A helical minibinder against a Baoshanvirus oxidoreductase

The starting design was an 81-residue minibinder that laid its second and third helices against a largely helical face of a Baoshanvirus oxidoreductase. All structures and binding outcomes here came from computation, with no measurements behind them.

Target sequence: MEELKSLKEVEVEKDSQDNLILFISQNNCGKCTVLEFGIPSYMDALELDIPVAHINIDDLEEGRELAEDYYELTSTPTLIAYKKGEQVGRQNSVEGIQQLDALVKDLGISLS

Starting binder sequence: DEDDDYDELFDEIEELKEELKELEKDDSPEDIDGLFRLITKLFQQVKEITDNKEIRKEFIEPLQEVFKPFIKIYVRLRRKD

Here is the predicted structure of the unmutated complex.
Amino acid sequence: MEELKSLKEVEVEKDSQDNLILFISQNNCGKCTVLEFGIPSYMDALELDIPVAHINIDDLEEGRELAEDYYELTSTPTLIAYKKGEQVGRQNSVEGIQQLDALVKDLGISLS
Amino acid sequence: DEDDDYDELFDEIEELKEELKELEKDDSPEDIDGLFRLITKLFQQVKEITDNKEIRKEFIEPLQEVFKPFIKIYVRLRRKD
Repeated sequence: MEELKSLKEVEVEKDSQDNLILFISQNNCGKCTVLEFGIPSYMDALELDIPVAHINIDDLEEGRELAEDYYELTSTPTLIAYKKGEQVGRQNSVEGIQQLDALVKDLGISLS
Repeated sequence: DEDDDYDELFDEIEELKEELKELEKDDSPEDIDGLFRLITKLFQQVKEITDNKEIRKEFIEPLQEVFKPFIKIYVRLRRKD
């Protein structure tokens, strides 16, 4: 899981990867902690190597308000799936692995 | 004090391992969401109990090793439908 500090880095990563999952978090978010550890566990358990970028909107160079506007955030954690830079799925108010698995389906990735 | 808290957290992780073994015997577990909530609470407790990265690693890695088999079961069951 790649830790990014700016929206510019996210856009570069989006354009460089065929598949990307963006994990958006904030401070003092218990469910964000679930995904911080759960996403690597999910990928390892299912033998998937889908690139995942993580941003914490409280640590972004551009500031929290710009990130909230840019992604139209209503909640955290939020997961967004991109295929060739184009959004193909999004999950707001993620509570667990169920929503991550739904995005992997949205990417069209089969489990072995 | 802090060592007692770490022992309690380690014991909870070992109990979770035993619950996972029983879950593996049940093709249609009724409380799979309850186990996800328990695992979630344990990850949060590790992060809250210490700021020391080496100590966190000692608890996080066993939790992830328990979580991985559970994820396999969970995804297979949910995708059957």

On helix 2 of the binder, Phe36, Thr40 and Phe43 rested on target Ile97, Val34 and Phe37, respectively. On helix 3, Phe67 and Ile71 covered the area around target Ser41 and Ile97, while Lys68 and Arg79 formed salt bridges with target Asp44 and Asp101. Each step mutated the binder and was compared with the reference, meaning the best design up to that point, initially the starting one.

Step 1. Lys68 to Leu and Lys72 to Phe, both on helix 3, gave what was expected to be a much weaker binder. Both lysines had touched target Ala45, and Lys68 had paired with target Asp44. The variant had no reliable placement, perhaps partly because leucine could not keep that salt bridge.

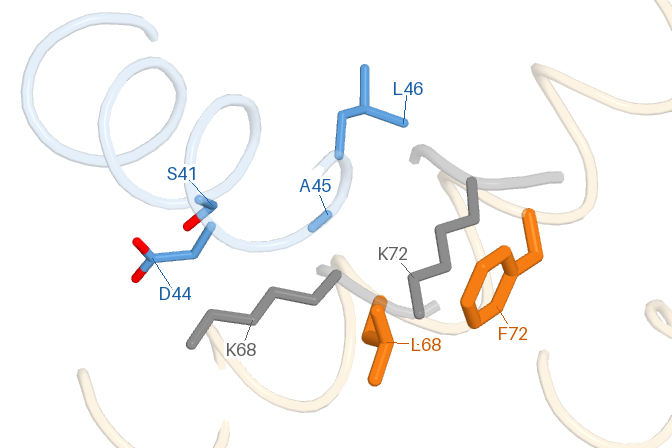
Lys68 to Leu and Lys72 to Phe, overlaid on the reference pose near target Ser41, Asp44, Ala45 and Leu46, with old side chains gray, new ones orange and target residues blue. Throughout, dashed lines are the polar contacts of just the one model drawn; the discussion ignores those that don't recur across predictions.

Step 2. With Gln44 to Asp on helix 2 and Arg76 to Lys on helix 3, a weaker binder was expected. Gln44 had lain against target Gly30, whereas Arg76 had no lasting contact. The complex became uncertain; a shorter, charged aspartate may have suited the glycine's exposed backbone poorly.

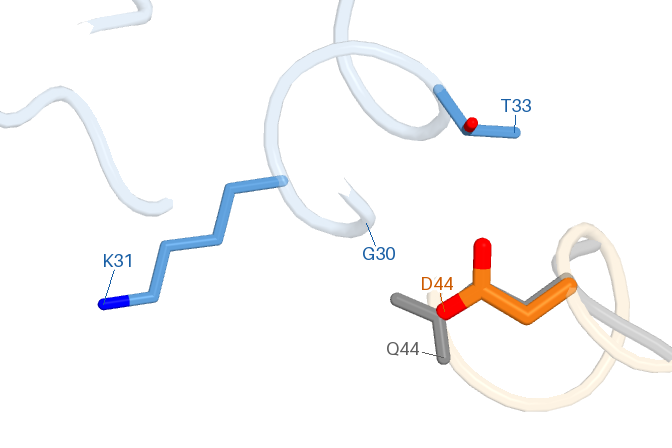
Gln44 to Asp, overlaid on the reference pose near target Gly30, Lys31 and Thr33.

Step 3. Phe36 to Gln on helix 2, with Phe67 to Leu and Ile71 to Val on helix 3, was expected to make a stronger binder and became the reference. Gln36 replaced nonpolar packing on target Ile97 with hydrogen bonds to that residue's backbone and to target Gln98. Leu67 moved from target Ser41 and Ile97 toward Val34 and Phe37, and Val71 let go of target Ala45. The binder shifted, losing the Lys68 salt bridge but bringing Phe43 onto target Thr33 and Val34. Smaller side chains may have let the helices settle differently, though no mutation was tested alone.

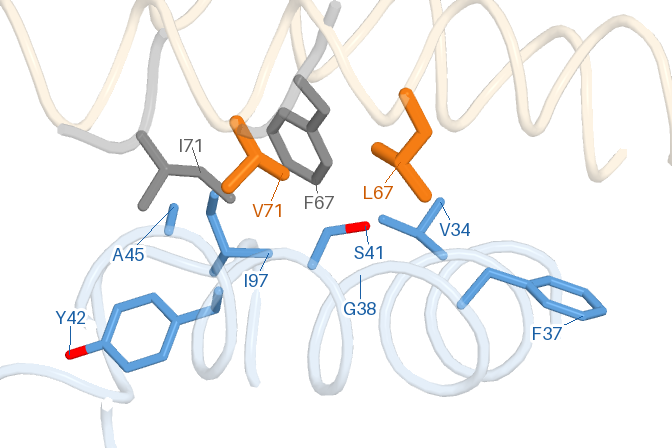
Ile71 to Val and Phe67 to Leu among target Val34, Phe37, Gly38, Ser41, Tyr42, Ala45 and Ile97.

Step 4. Lys68 to His and Tyr74 to Phe, on helix 3, were expected to yield a weaker binder. Lys68 had grazed target Ser41, and Tyr74 had packed on target Ile97 and Gln98 while hydrogen-bonding to Asp101. The variant docked differently, with His68 on target Val34 and Phe74 on target Thr33 and Phe37, obscuring each mutation's local effect.

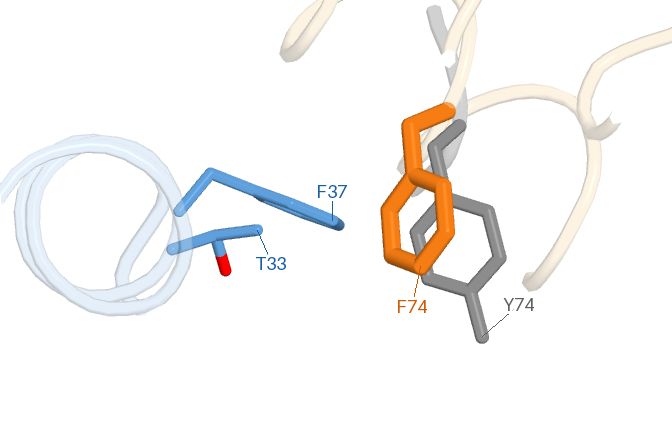
Tyr74 to Phe near target Thr33 and Phe37, with the old binder overlaid on the new pose.

Step 5. Gln36 to His and Phe43 to Val on helix 2, plus Arg56 to Tyr on helix 3, left what was expected to be a far weaker binder. No dependable arrangement emerged. Arg56 had only skimmed target Asn28, so the likelier costs were disturbing Gln36's hydrogen bonds and removing the ring over target Thr33 and Val34.

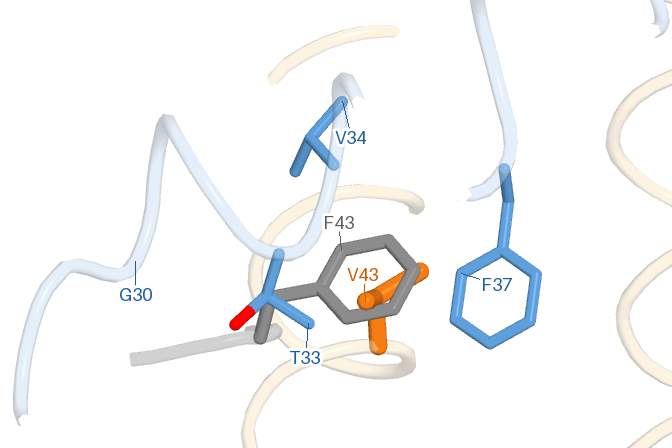
Phe43 to Val beside target Gly30, Thr33, Val34 and Phe37.

Step 6. When Gln44 to Asp was paired with Asn52 to Leu, in a loop, the expectation was a much weaker binder. Asn52 had no regular target partner, but Gln44 had hydrogen-bonded to the backbone of target Gly30. Aspartate cannot donate a hydrogen bond, which might explain why this variant could not be placed reliably.

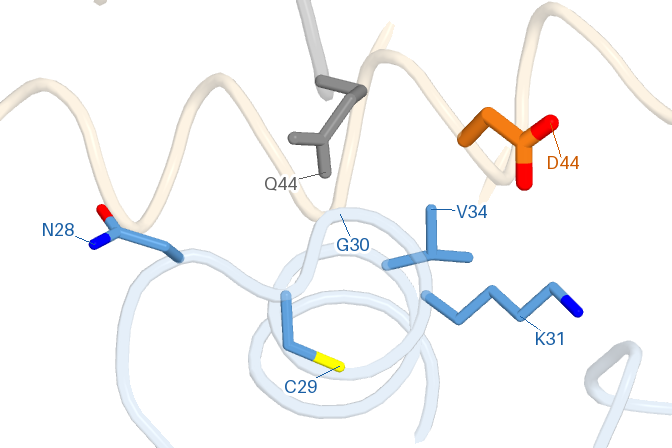
Gln44 to Asp, overlaid on the reference pose near target Asn28, Cys29, Gly30, Lys31 and Val34.

Step 7. Glu19 to Lys, on helix 1, was expected to produce a weaker binder. Neither side chain held a target contact, yet Leu67 lost target Val34 and Gly38, and Arg78 lost target Leu46. How the distant charge reversal led to this was unclear.

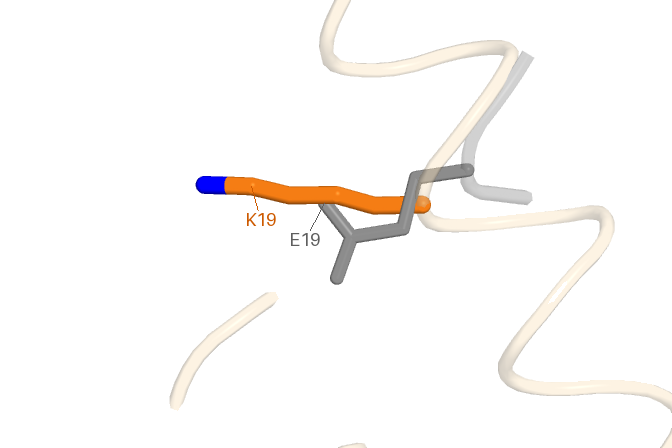
Glu19 to Lys, with the old binder overlaid on the new pose and no target residue close enough to draw.

Step 8. Arg78 to Ile, late in helix 3, made for an expected weaker binder. Arginine had reached target Leu46 and formed a salt bridge with target Asp101; isoleucine merely packed on the latter. Arg79 took over the bridge, but hydrogen bonds from Gln36 to target Gln98 and Tyr74 to target Asp101 disappeared. A long, positive side chain apparently suited position 78.

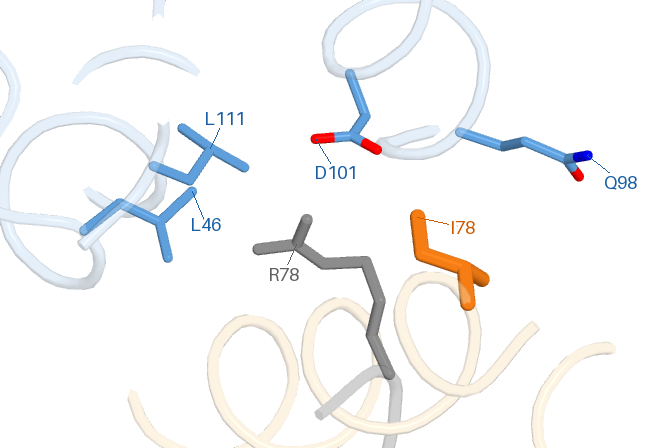
Arg78 to Ile near target Leu46, Gln98, Asp101 and Leu111.

Step 9. From Gln36 to Leu and Lys47 to Arg, both on helix 2, a far weaker binder was expected. Lys47 had only brushed target Asn28, Cys29 and Thr33. Leucine could not reproduce Gln36's hydrogen bonds to target Ile97 and Gln98, a plausible reason why the docking became uncertain.

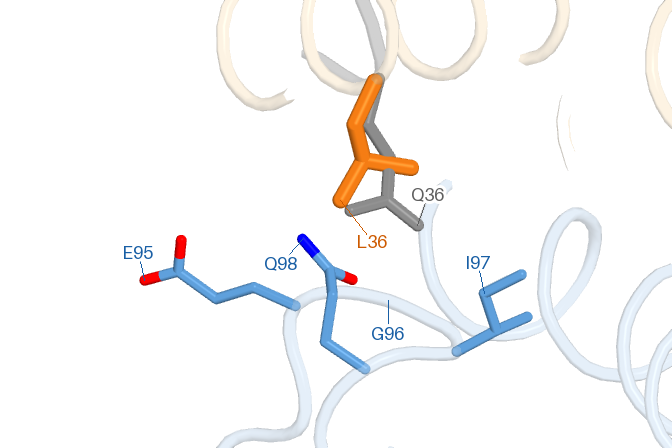
Gln36 to Leu beside target Glu95, Gly96, Ile97 and Gln98.

Step 10. The variant with Phe43 to Gln and Arg78 to Leu was expected to be a much weaker binder. It gave up both the ring on target Thr33 and Val34 and the charge facing target Asp101. Either loss could have left it without a trustworthy placement.

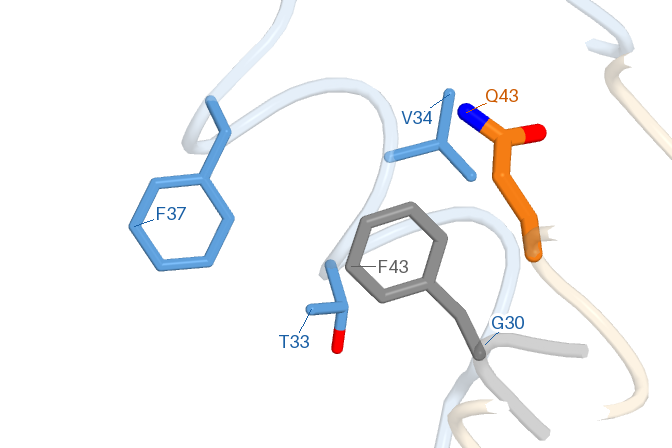
Phe43 to Gln, overlaid on the reference pose near target Gly30, Thr33, Val34 and Phe37.

Step 11. Arg56 to Ser and Gln64 to Leu, on helix 3, were expected to make a far weaker binder. Arg56 had lightly touched target Asn28, and Gln64 had rested on target Phe37. Leucine ordinarily suits an aromatic neighbor, so these contacts did not explain why no convincing complex formed.

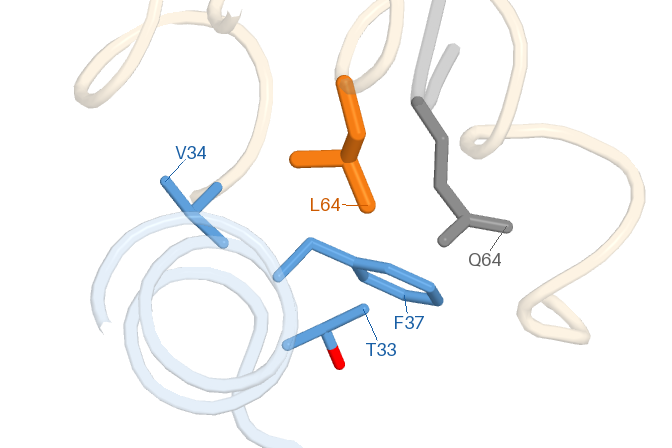
Gln64 to Leu near target Thr33, Val34 and Phe37.

Step 12. With Thr40 to Ala and Lys47 to His, on helix 2, a stronger binder was expected, and the pair entered the reference. Ala40 kept target Lys31 but released Val34. His47 packed against target Asn28, which lysine had only grazed, and Gln44 gained a hydrogen bond to that residue's backbone. Together, the more compact side chains may have seated the helix better against this target loop.

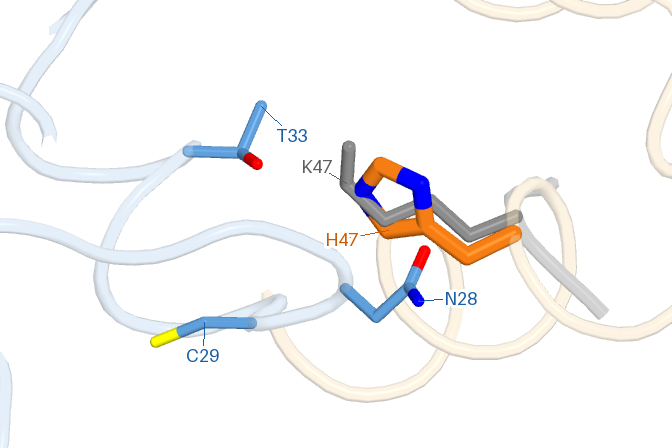
Lys47 to His beside target Asn28, Cys29 and Thr33.

Step 13. Phe43 to His alone was expected to give a much weaker binder. Histidine retained target Gly30, Thr33 and Val34 but lost Phe37. Its smaller, polar ring presumably covered this patch poorly, consistent with the earlier valine and glutamine variants.

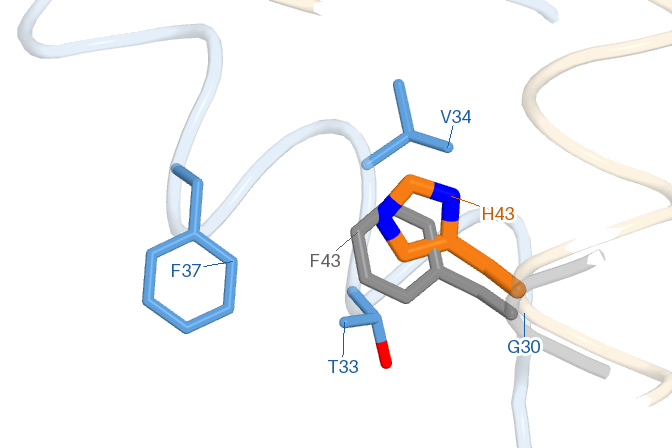
Phe43 to His against target Gly30, Thr33, Val34 and Phe37.

Step 14. Asn52 to Met, Tyr74 to Phe and Arg76 to Lys together made an expected far weaker binder. Positions 52 and 76 had no persistent target contact before or after. Phe74 kept target Gln98 and reached Tyr42, but lost the packing and hydrogen bond with target Asp101. The cost could not be assigned to one mutation.

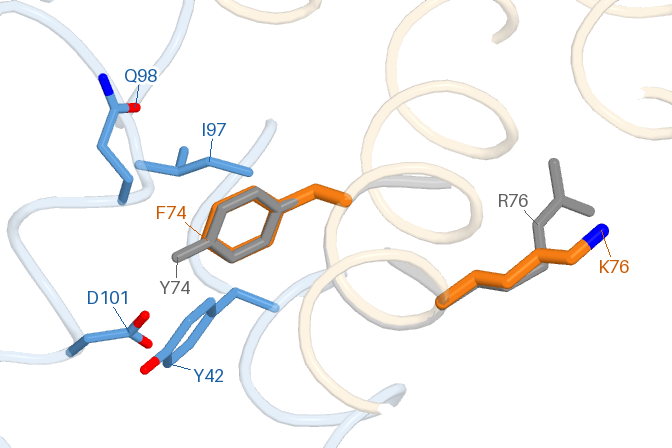
Tyr74 to Phe and Arg76 to Lys, with target Tyr42, Ile97, Gln98 and Asp101.

Step 15. Ile60 to Phe, on helix 3, was expected to be a stronger binder and was carried forward. Isoleucine had touched only target Phe37, whereas the ring also covered target Thr33, probably filling the space more completely. Arg56 gained a hydrogen bond to target Asn28, His47 reached target Cys29 and Leu67 reached target Gly38, although Ala40 left target Lys31.

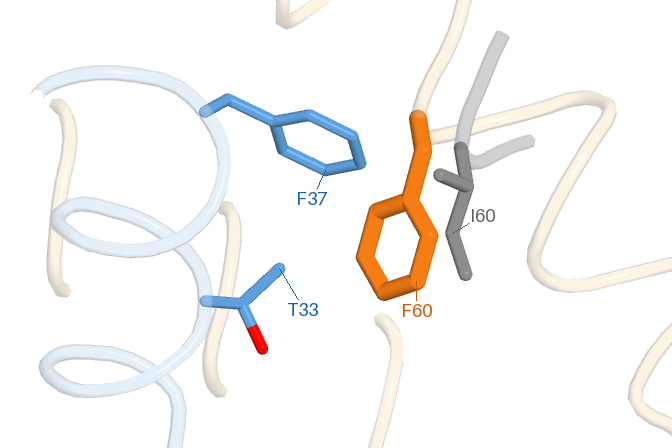
Ile60 to Phe against target Thr33 and Phe37.

Step 16. Combining Lys25 to Ala, on helix 1, with Tyr74 to Phe gave an expected stronger binder and a new reference. Position 25 stayed clear of the target. Phe74 gave up the hydrogen bond to target Asp101 but packed on target Ile97 and Asp101 as well as Gln98. Broader packing may have compensated, though the opposite outcomes in steps 4 and 14 suggested that context mattered.

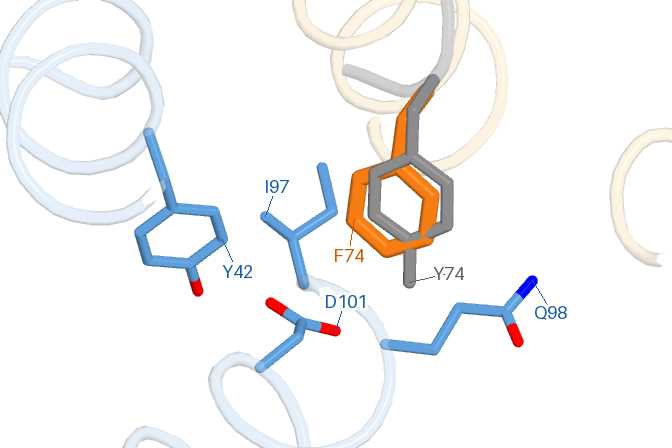
Tyr74 to Phe among target Tyr42, Ile97, Gln98 and Asp101.

Step 17. Leu23 to Val, on helix 1, and Lys68 to His were expected to leave binding about the same and were not kept. Position 23 remained off the interface. His68 packed on and hydrogen-bonded to target Ser41, which lysine had just brushed, but Val75 lost target Ala45, possibly offsetting that gain.

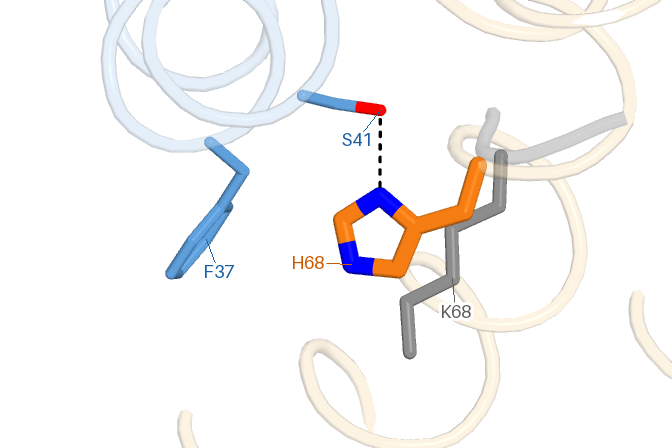
Lys68 to His near target Phe37 and Ser41.

Step 18. For Lys68 to Ile, a weaker binder was expected. Like lysine, isoleucine scarcely met target Ser41, so its hydrophobic surface probably found little to bury. Asp33 of the binder lost its hydrogen bond to target Gln98, and Arg78 traded target Leu111 for Leu46.

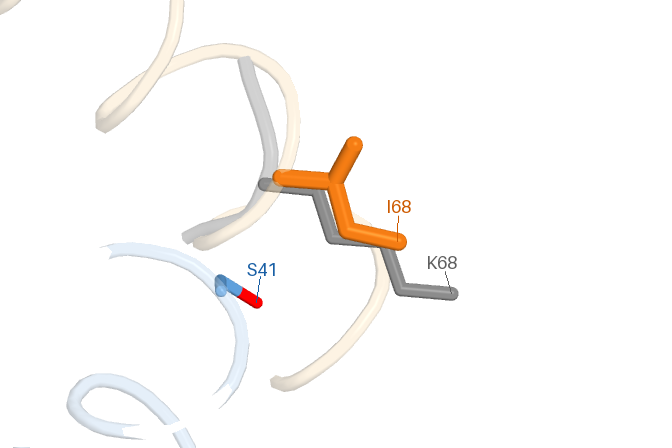
Lys68 to Ile beside target Ser41.

The best design overall came from step 16 and carried the mutations of steps 3, 12, 15 and 16. It had a confidently modelled interface and was expected to be a far stronger binder than the starting design.

Final binder sequence: DEDDDYDELFDEIEELKEELKELEADDSPEDIDGLQRLIAKLFQQVHEITDNKEIRKEFFEPLQEVLKPFVKIFVRLRRKD

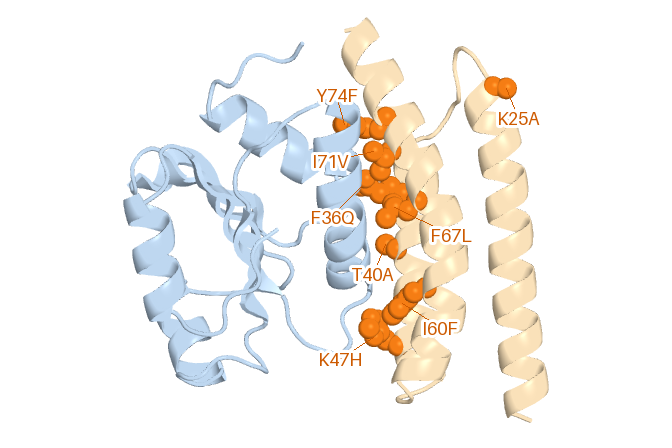
The final complex, with the target pale blue, the binder pale orange and side chains that differ from the start as orange spheres.

The predictions favored a nonpolar center with polar edges. The clearest preferences were for phenylalanine at binder positions 43 and 60, over target Thr33 and Phe37, and for Arg78 opposite target Asp101. Along helix 3, the medium-sized Leu67 and Val71 and aromatic Phe74 covered the surface from target Val34 to Ile97, while Ala40 kept helix 2 compact. At the edges, Gln36 hydrogen-bonded to the backbone of target Ile97, and Gln44, His47 and Arg56 engaged the stretch from target Asn28 to Thr33. Most of these choices were supported only in combination.

The predictions argued against smaller or polar residues at binder position 43, aliphatic replacements at 68 or 78, and lysine at 19. From combined mutations only, they also discouraged aspartate at 44 and replacing Gln36 with histidine or leucine.